# Fitting an antibody to Shufflon protein B

How can one binder accommodate acidic groups, basic groups and aromatic rings on the same patch of protein? This site on Shufflon protein B, from Enterobacteriaceae, presents all three, largely on loops. Covering the rings can be favorable, but burying a charge is costly unless a partner replaces the water it loses.

Target sequence, possibly one domain of the protein: MATAQATGWRFPGATATCPTGKRVTGGGGICTSRTGYIWLTRSFPSANNSWSAACDTTEDQNGSITVYAICQ

Starting antibody Fv: VH: EVQLVQSGAEVKKPGSSVKVSCKASGGTFSRGSSSWVRQAPGQGLEWMGVIYPITGTTNYAQKFQGRVTITADESTSTAYMELSSLRSEDTAVYYCARRGRVPGTRRYAWYWGQGTLVTVSS VL: NFMLTQPHSVSESPGKTVTISCTRSSGSFKGKSVQWYQQRPGSAPTTVIYDGDNRLSGVPDRFSGSIDSSSNSASLTISGLKTEDEADYYCQSFDSDLEVYVFGGGTKLTVL

In silico complex, binder last:
């Protein structure tokens, strides 16, 4: 399983990429903010070996995302 | 669309407290933060603080720390602002503003209450 | 933290265009963090522009918002001025370090 993390204003997003020679078979993301106002808005395979996801904080704040790619 | 209705005008003596209510209708109360903003006569807008109802998290402007308490009651869709140790310079119109979803979009903007005049005099 | 500076007053004739500036004292505007509010005499503020350049529902398309990174300022532009546009206008942004909202001092628009 591969992971990636990002912090961003309003719309944090990240891409998790599988190790060389492996392909993505699933994925997901976790959105976190200090206020609890944050929602996962995109989660998708962005390449044969990568999973991308993004959050919307809906409020004026920074938010964080951790993206997971399941690799095989 | 979000609509906000505030409690009526109040006349207070120095040293007392005031609690202003702000009832929301339209939209989902818990999905938007509520801010309080005041405006003294002939002056500009001054932000006082915010509550995020999901977690109950609050943040206050430094000027009001220790005197202001902002609360929310999700069951009644109502936010409250209490200001203590009132002085004559606290005479102002107090507005609530709530972030609400803009119809037809996934975006949020401030919607304003009608204001509550609080007069502090002896 | 930062301050938002607006001109105290602006005036222009009906049918003309006016631009109200909002200059941030430190740091840069993020493109989606500036709001504009209209307040007519005796009335509560109402949202005109949110997230830099979006009009709230029911706001005429002659109102527009923009950000100029080179001058670190936001602008509210009102074309085709009408007498009902006579009001006070406030810009607002968020200070992400202090987690507080900041208002500009307000601009009185007079339509002569």
């Amino acid at each position: 399983m591969a992971t990636a993390q990002a912090t961003g204003w309003r719309f944090p997003g990240a891409t998790a990429t599988c190790p060389t020679g492996k392909r993505v078979t699933g994925g997901g993301g976790i959105c976190t903010s200090r206020t609890g106002y944050i929602w996962l808005t995109r989660s998708f395979p962005s390449a044969n070996n990568s999973w991308s996801a993004a959050c919307d904080t809906t409020e004026d704040q920074n938010g964080s995302i951790t993206v997971y790619a399941i690799c095989q | 669309e979000v609509q906000l209705v505030q409690s009526g005008a109040e006349v207070k003596k120095p040293g007392s407290s005031v609690k202003v209510s702000c009832k929301a209708s339209g939209g989902t109360f818990s999905r938007g933060s509520s801010s309080w903003v005041r405006q003294a006569p002939g002056q500009g807008l001054e932000w006082m603080g915010v509550i995020y109802p999901i977690t109950g998290t609050t943040n206050y402007a430094q000027k009001f720390q220790g005197r202001v308490t902002i609360t929310a009651d999700e069951s009644t869709s109502t936010a409250y602002m209490e200001l203590s140790s009132l002085r004559s310079e606290d005479t102002a119109v107090y507005y609530c503003a709530r972030r609400g979803r803009v119809p037809g979009t996934r975006r949020y903007a401030w919607y304003w209450g009608q204001g509550t005049l609080v007069t502090v005099s002896s | 933290n930062f301050m938002l500076t607006q001109p105290h007053s602006v005036s222009e004739s009906p049918g003309k265009t006016v631009t109200i500036s909002c200059t941030r004292s430190s740091g840069s505007f993020k493109g989606k963090s500036v709001q504009w509010y209209q307040q007519r005499p005796g009335s509560a503020p109402t949202t005109v522009i949110y997230d830099g350049d979006n009009r709230l529902s029911g706001v005429p398309d002659r109102f527009s918002g923009s950000i100029d990174s080179s001058s670190n300022s936001a602008s509210l532009t009102i074309s085709g001025l009408k007498t009902e546009d006579e009001a006070d206008y406030y810009c607002q942004s968020f200070d992400s370090d202090l987690e507080v909202y900041v208002f500009g001092g307000g601009t009185k628009l007079t339509v002569l």

All structures and binding effects here are computed rather than measured, and they may be mistaken. Binder residues are marked VH or VL, and unmarked residues belong to the target. Numbering runs sequentially along each chain instead of following an antibody scheme. Each trial makes one or more swaps in the incumbent, the best design so far.

## 1. VH p.Gly32Tyr and VH p.Arg99Ser

VH Gly32, in CDR-H1, only grazes Tyr37 and Glu59. VH Arg99, in CDR-H3, forms salt bridges with Glu59 and Asp60 and hydrogen-bonds to the Thr58 backbone, but lies near the like-charged Arg10. Do these swaps give better predicted affinity than the starting design has?

Result: No, far poorer. No reliable bound arrangement emerges. Lost charge pairing or crowding by the tyrosine could be responsible, and the starting design remains the incumbent.

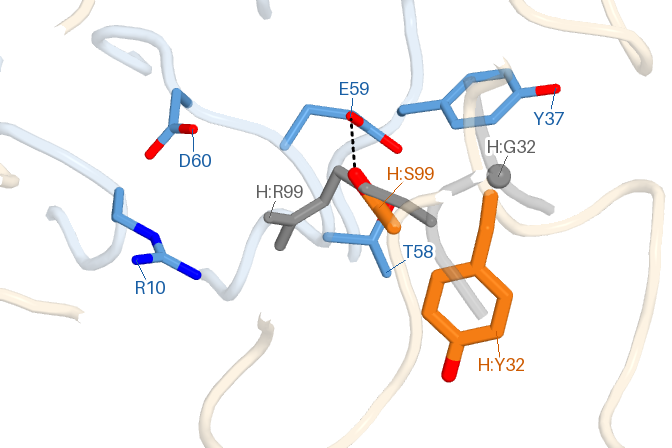
VH p.Arg99Ser and VH p.Gly32Tyr, with old side chains gray, new ones orange, and target Arg10, Tyr37, Thr58, Glu59 and Asp60 blue. In every panel, a dashed line is a polar contact in that particular model; the description keeps to bonds found in a majority of the models.

## 2. VH p.Gly32Gln

VH Gly32 has no side chain to offer nearby Tyr37 and Glu59. Does glutamine here compromise predicted recognition of the target?

Result: No, recognition improves, and this variant becomes the incumbent. The glutamine only brushes Tyr37, Thr58 and Glu59. Elsewhere, VH Thr57 settles against Thr35, while VL Asp51 loses its salt bridge to Arg10. These contacts do not clearly explain the gain.

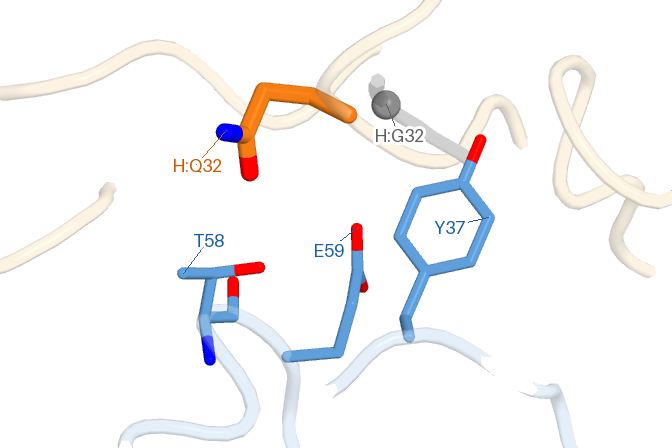
VH p.Gly32Gln with target Tyr37, Thr58 and Glu59.

## 3. VH p.Arg99Lys and VL p.Glu99Asp

VH Arg99 engages Thr58, Glu59 and Asp60, while VL Glu99, in CDR-L3, pairs with Arg34. For predicted binding, is this charge-preserving variant an upgrade or a downgrade?

Result: A large downgrade. The aspartate still pairs with Arg34. The lysine keeps the Asp60 salt bridge but loses Thr58 and Glu59, and contacts elsewhere shift, including losses at Thr35. Lysine plausibly cannot span the partners that arginine's broad guanidinium group reaches, though this trial does not separate the swaps.

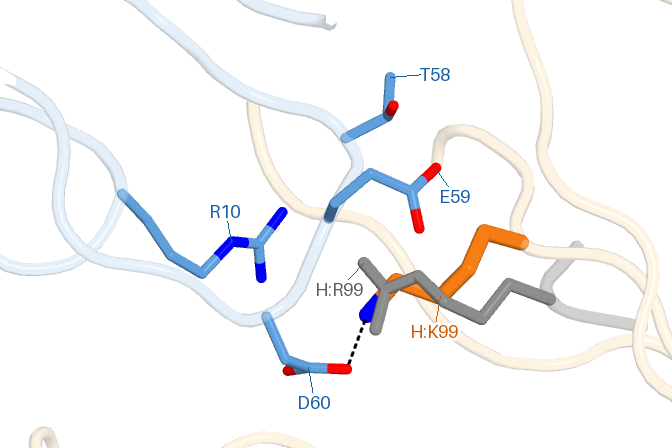
VH p.Arg99Lys with target Arg10, Thr58, Glu59 and Asp60.

## 4. VH p.Ser33Arg and VL p.Tyr101Asp

VH Ser33, in CDR-H1, hydrogen-bonds to Glu59 through backbone and side chain. VL Tyr101, in CDR-L3, rests against Asp60 and hydrogen-bonds to it. Do these swaps give better modelled affinity than the incumbent has?

Result: No, much poorer. The complex is too uncertain to assign contacts. Arginine may not fit the serine's space, and the new aspartate may repel Asp60.

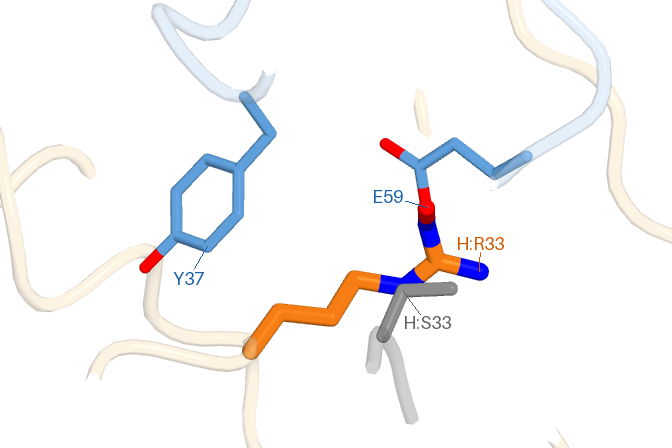
VH p.Ser33Arg with target Tyr37 and Glu59.

## 5. VH p.Ile54Tyr and VL p.Phe94Tyr

VH Ile54, in CDR-H2, lies against Tyr37 and bonds to it through the binder's backbone. VL Phe94, in CDR-L3, contacts Trp9 and Asp60. Do tyrosines at both positions compromise computed recognition?

Result: Yes, recognition is compromised. VH Tyr54 preserves the Tyr37 contacts, but VL Tyr94 loses Trp9 and keeps only Asp60. The added hydroxyl may disturb aromatic packing, although either swap could carry the cost.

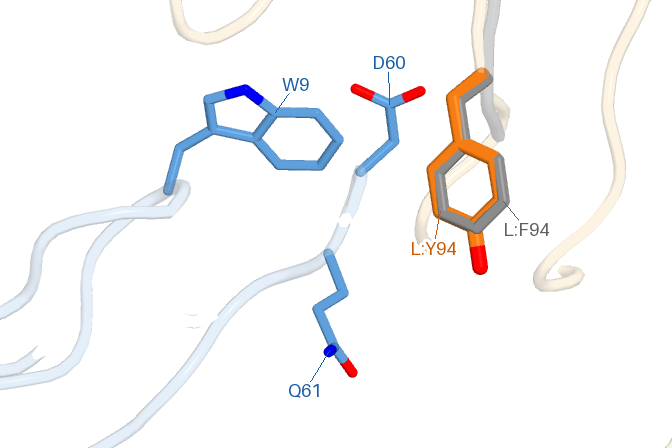
VL p.Phe94Tyr with target Trp9, Asp60 and Gln61.

## 6. VH p.Arg31Ile, p.Ser33Asn, p.Ile54Lys and p.Thr55Asn

In CDR-H1, VH Arg31 skims Tyr37, Thr58 and Glu59, and VH Ser33 bonds to Glu59. In CDR-H2, VH Ile54 and VH Thr55 cover the loop from Thr35 to Tyr37. Is this variant a predicted upgrade or downgrade for binding?

Result: A downgrade. VH Ile31 makes no lasting contact, while VH Asn33 holds Glu59, VH Lys54 lies along Gly36 and Tyr37, and VH Asn55 bonds to the backbone of Arg34 and Thr35. Among other shifts, VH Arg99 loses its Asp60 salt bridge and VH Ser30 its bond to Tyr37. Such losses may outweigh the new contacts.

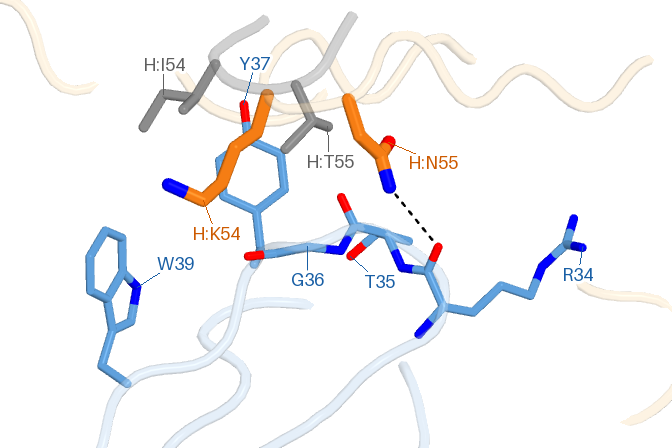
VH p.Thr55Asn and VH p.Ile54Lys with target Arg34, Thr35, Gly36, Tyr37 and Trp39.

## 7. VH p.Tyr52His and VH p.Arg106Lys

VH Tyr52, in CDR-H2, nestles against Thr35, Tyr37 and Glu59. VH Arg106, in CDR-H3, touches Phe11, and its backbone bonds to Arg10. Do these swaps improve on the incumbent's predicted affinity?

Result: No, it is far poorer, and the binder cannot be placed with confidence. Histidine's smaller, more polar ring may fill the tyrosine's space badly, but its effect is not isolated.

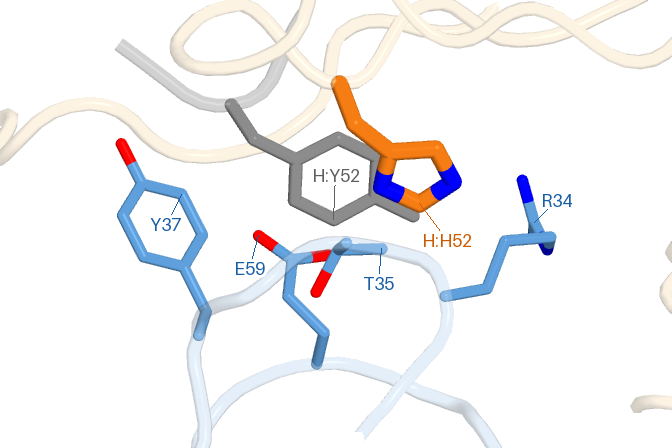
VH p.Tyr52His with target Arg34, Thr35, Tyr37 and Glu59.

## 8. VH p.Arg106Leu

This swap removes the charge from VH Arg106, which contacts Arg10 and Phe11. Does it compromise modelled recognition?

Result: No, recognition is essentially unaffected, and the incumbent stays. The leucine only grazes Arg10, and VL Ser33 loses contact with Trp9. The arginine's contacts appear to contribute little.

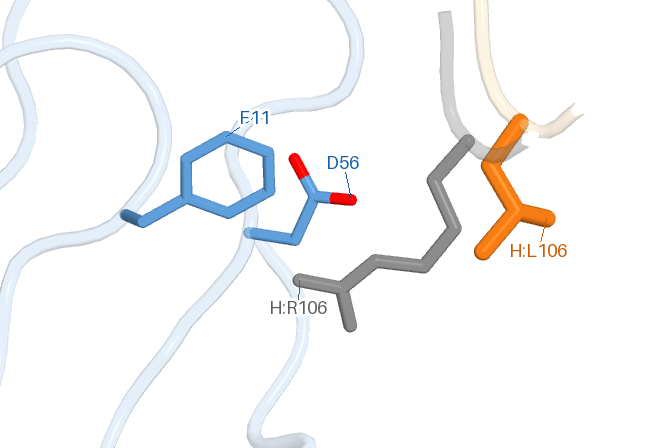
VH p.Arg106Leu with target Phe11 and Asp56.

## 9. VH p.Gln32Asn and VL p.Glu99Asp

VH Gln32 brushes Tyr37, Thr58 and Glu59, and VL Glu99 forms a salt bridge with Arg34. Each swap shortens a side chain by one carbon. For predicted binding, is that an upgrade or a downgrade?

Result: An upgrade, and both swaps are carried forward. VH Asn32 hydrogen-bonds to Glu59 and the Thr58 backbone, while VL Asp99 keeps the salt bridge. The shorter amide seems better placed to meet its partners, though the swaps arrive together.

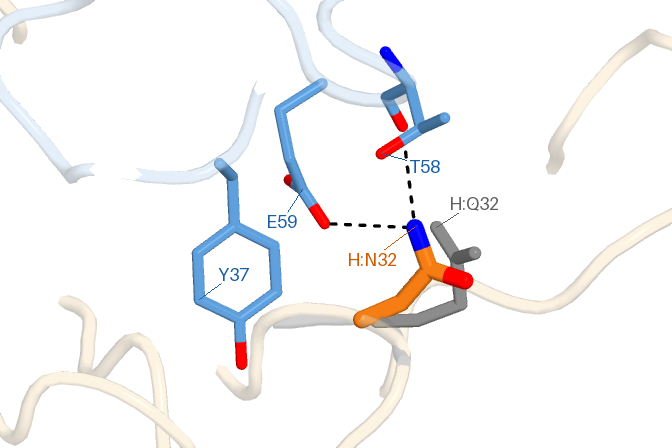
VH p.Gln32Asn with target Tyr37, Thr58 and Glu59.

## 10. VH p.Arg106Phe

In this incumbent, VH Arg106 makes only glancing contact with Arg10 and Asp56. Does phenylalanine give better computed affinity?

Result: No, about equal affinity, so the arginine stays. The ring scarcely reaches Arg10 and apparently finds no useful surface to cover.

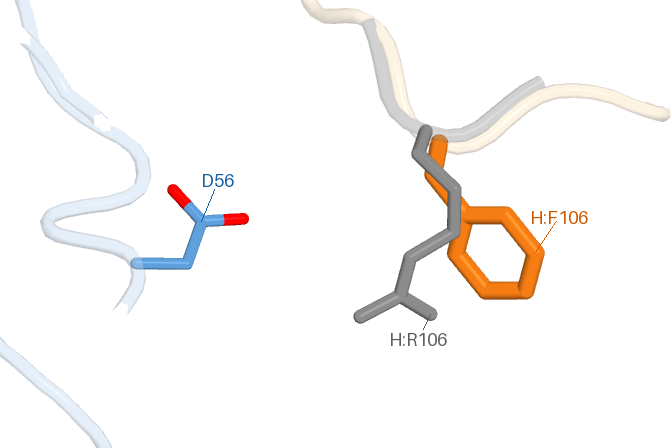
VH p.Arg106Phe with target Asp56.

## 11. VH p.Thr57Ile with VL p.Asp53Ser, p.Asn54Tyr and p.Val100Ala

VH Thr57, in CDR-H2, touches Thr35 and hydrogen-bonds to its backbone. VL Asp53 and VL Asn54, in CDR-L2, and VL Val100, in CDR-L3, have no consistent target contact. Do these swaps compromise predicted recognition?

Result: No, recognition improves, and all four enter the incumbent. VH Ile57 rests on Thr35 without the hydrogen bond. The new VL residues remain off the target, and VL Lys30 loses Trp9. Nonpolar packing on Thr35 may help, as may indirect VL effects, but the contacts do not settle the cause.

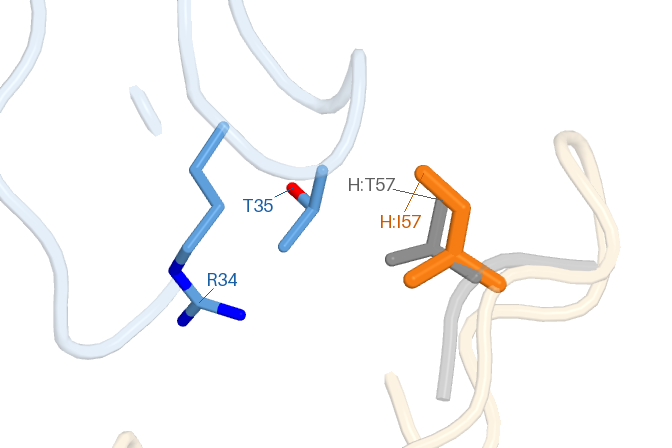
VH p.Thr57Ile with target Arg34 and Thr35.

## 12. VH p.Arg106Leu

VH Arg106 again touches Phe11 and bonds through its backbone to Arg10. In this setting, is leucine an upgrade or a downgrade for modelled binding?

Result: Neither; a sideways move that is not kept. The Phe11 contact disappears, but the backbone bond, which needs no particular side chain, survives.

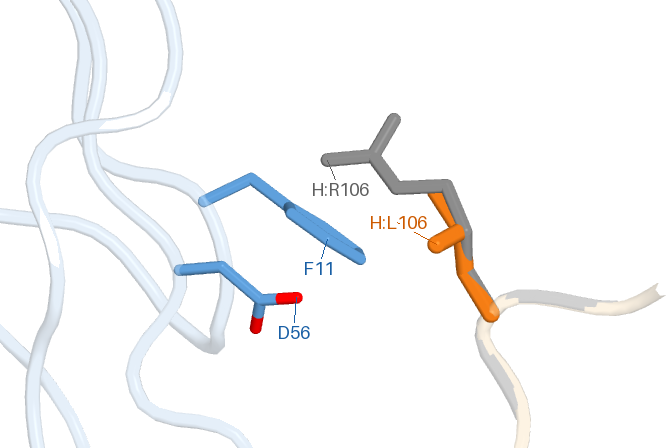
VH p.Arg106Leu with target Phe11 and Asp56.

## 13. VH p.Tyr52Ile, p.Pro53Leu and p.Arg99Leu with VL p.Phe94Ile

VH Tyr52 contacts Thr35, Tyr37 and Glu59, and neighboring VH Pro53 skims Tyr37. VH Arg99 pairs with Glu59 and Asp60, and VL Phe94 meets Trp9 and Asp60. Do these aliphatic replacements give better predicted affinity?

Result: No, far poorer, with no dependable model of the complex. Removing the rings and the charge probably sacrifices both shape and charge matching, though no single swap can be blamed.

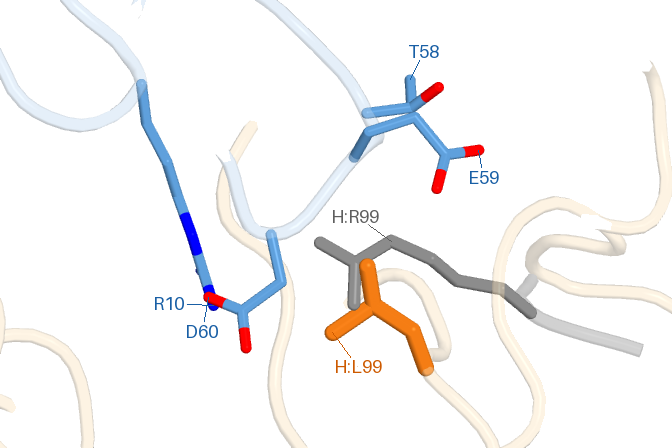
VH p.Arg99Leu with target Arg10, Thr58, Glu59 and Asp60.

## 14. VH p.Thr28Ser, p.Asn32Leu, p.Ile54Leu and p.Ile57Thr

VH Thr28, in CDR-H1, has no stable contact. VH Asn32 bonds to Thr58 and Glu59, VH Ile54 meets Tyr37, and VH Ile57 meets Thr35. Do these swaps compromise computed recognition?

Result: Yes, severely. VH Ser28 stays clear and VH Leu54 keeps Tyr37, but VH Leu32 loses the hydrogen bonds and VH Thr57 hardly reaches Thr35. VH Arg106 also loses its contacts. Leucine resembles asparagine in size but lacks its amide, which plausibly explains part of the decline.

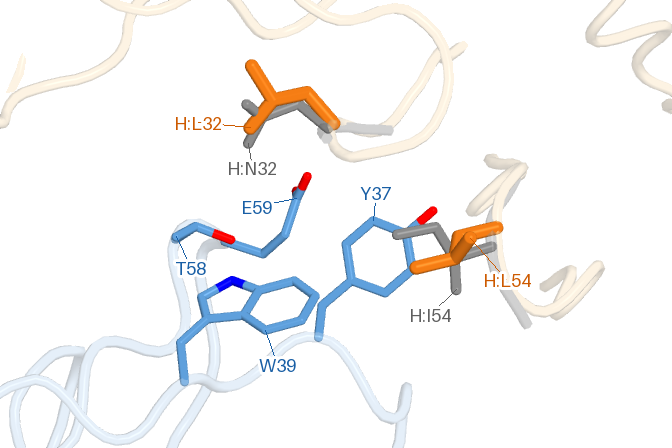
VH p.Asn32Leu and VH p.Ile54Leu with target Tyr37, Trp39, Thr58 and Glu59.

## 15. VL p.Asp99Glu

VL Asp99 lies against Arg34 in a salt bridge. For predicted binding, is restoring glutamate an upgrade or a downgrade?

Result: Neither; a sideways move, and the aspartate stays. Glutamate makes the same contacts. Since either acid serves here, the VH swaps probably account for the loss in trial 3 and the gain in trial 9.

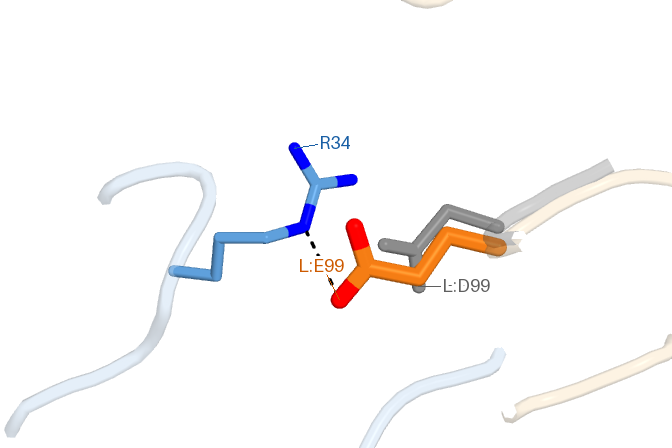
VL p.Asp99Glu with target Arg34.

## Which design comes out best?

The design from trial 11 does: VH: EVQLVQSGAEVKKPGSSVKVSCKASGGTFSRNSSSWVRQAPGQGLEWMGVIYPITGITNYAQKFQGRVTITADESTSTAYMELSSLRSEDTAVYYCARRGRVPGTRRYAWYWGQGTLVTVSS VL: NFMLTQPHSVSESPGKTVTISCTRSSGSFKGKSVQWYQQRPGSAPTTVIYDGSYRLSGVPDRFSGSIDSSSNSASLTISGLKTEDEADYYCQSFDSDLDAYVFGGGTKLTVL

Relative to the start, it carries VH p.Gly32Asn and p.Thr57Ile, plus VL p.Asp53Ser, p.Asn54Tyr, p.Glu99Asp and p.Val100Ala. Its predicted binding is far better, with moderate confidence in the modelled interface.

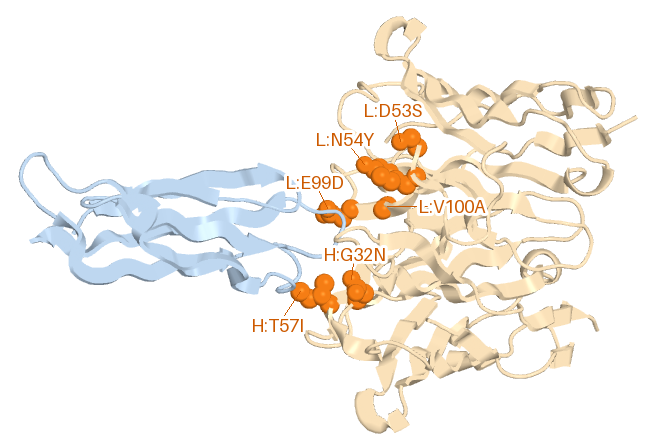
The final complex, with the target pale blue, the binder pale orange and side chains that differ from the start as orange spheres.

## What does this target want from a binder?

The predictions favor well-placed polar partners for Thr58, Glu59 and Asp60: arginine at VH 99, a short amide at VH 32, and the hydroxyls of VH Ser33 and VL Tyr101. Around them, the favored design sets VH Tyr52, VH Ile54 and VH Ile57 against the Thr35 to Tyr37 loop, with hydrogen bonds from VH Ser30 and VH Thr55. VL Phe94 covers Trp9, and either acid at VL 99 pairs with Arg34. VH 106 tolerates leucine or phenylalanine without benefit.

The predictions disfavor variants that replace VH Arg99, even with lysine, or alter the rings of VH Tyr52 or VL Phe94. They also disfavor those with leucine or tyrosine at VH 32, larger residues at VH 33, or an acid facing Asp60. Each of these warnings comes from combined swaps, so the cost of any one change remains an inference.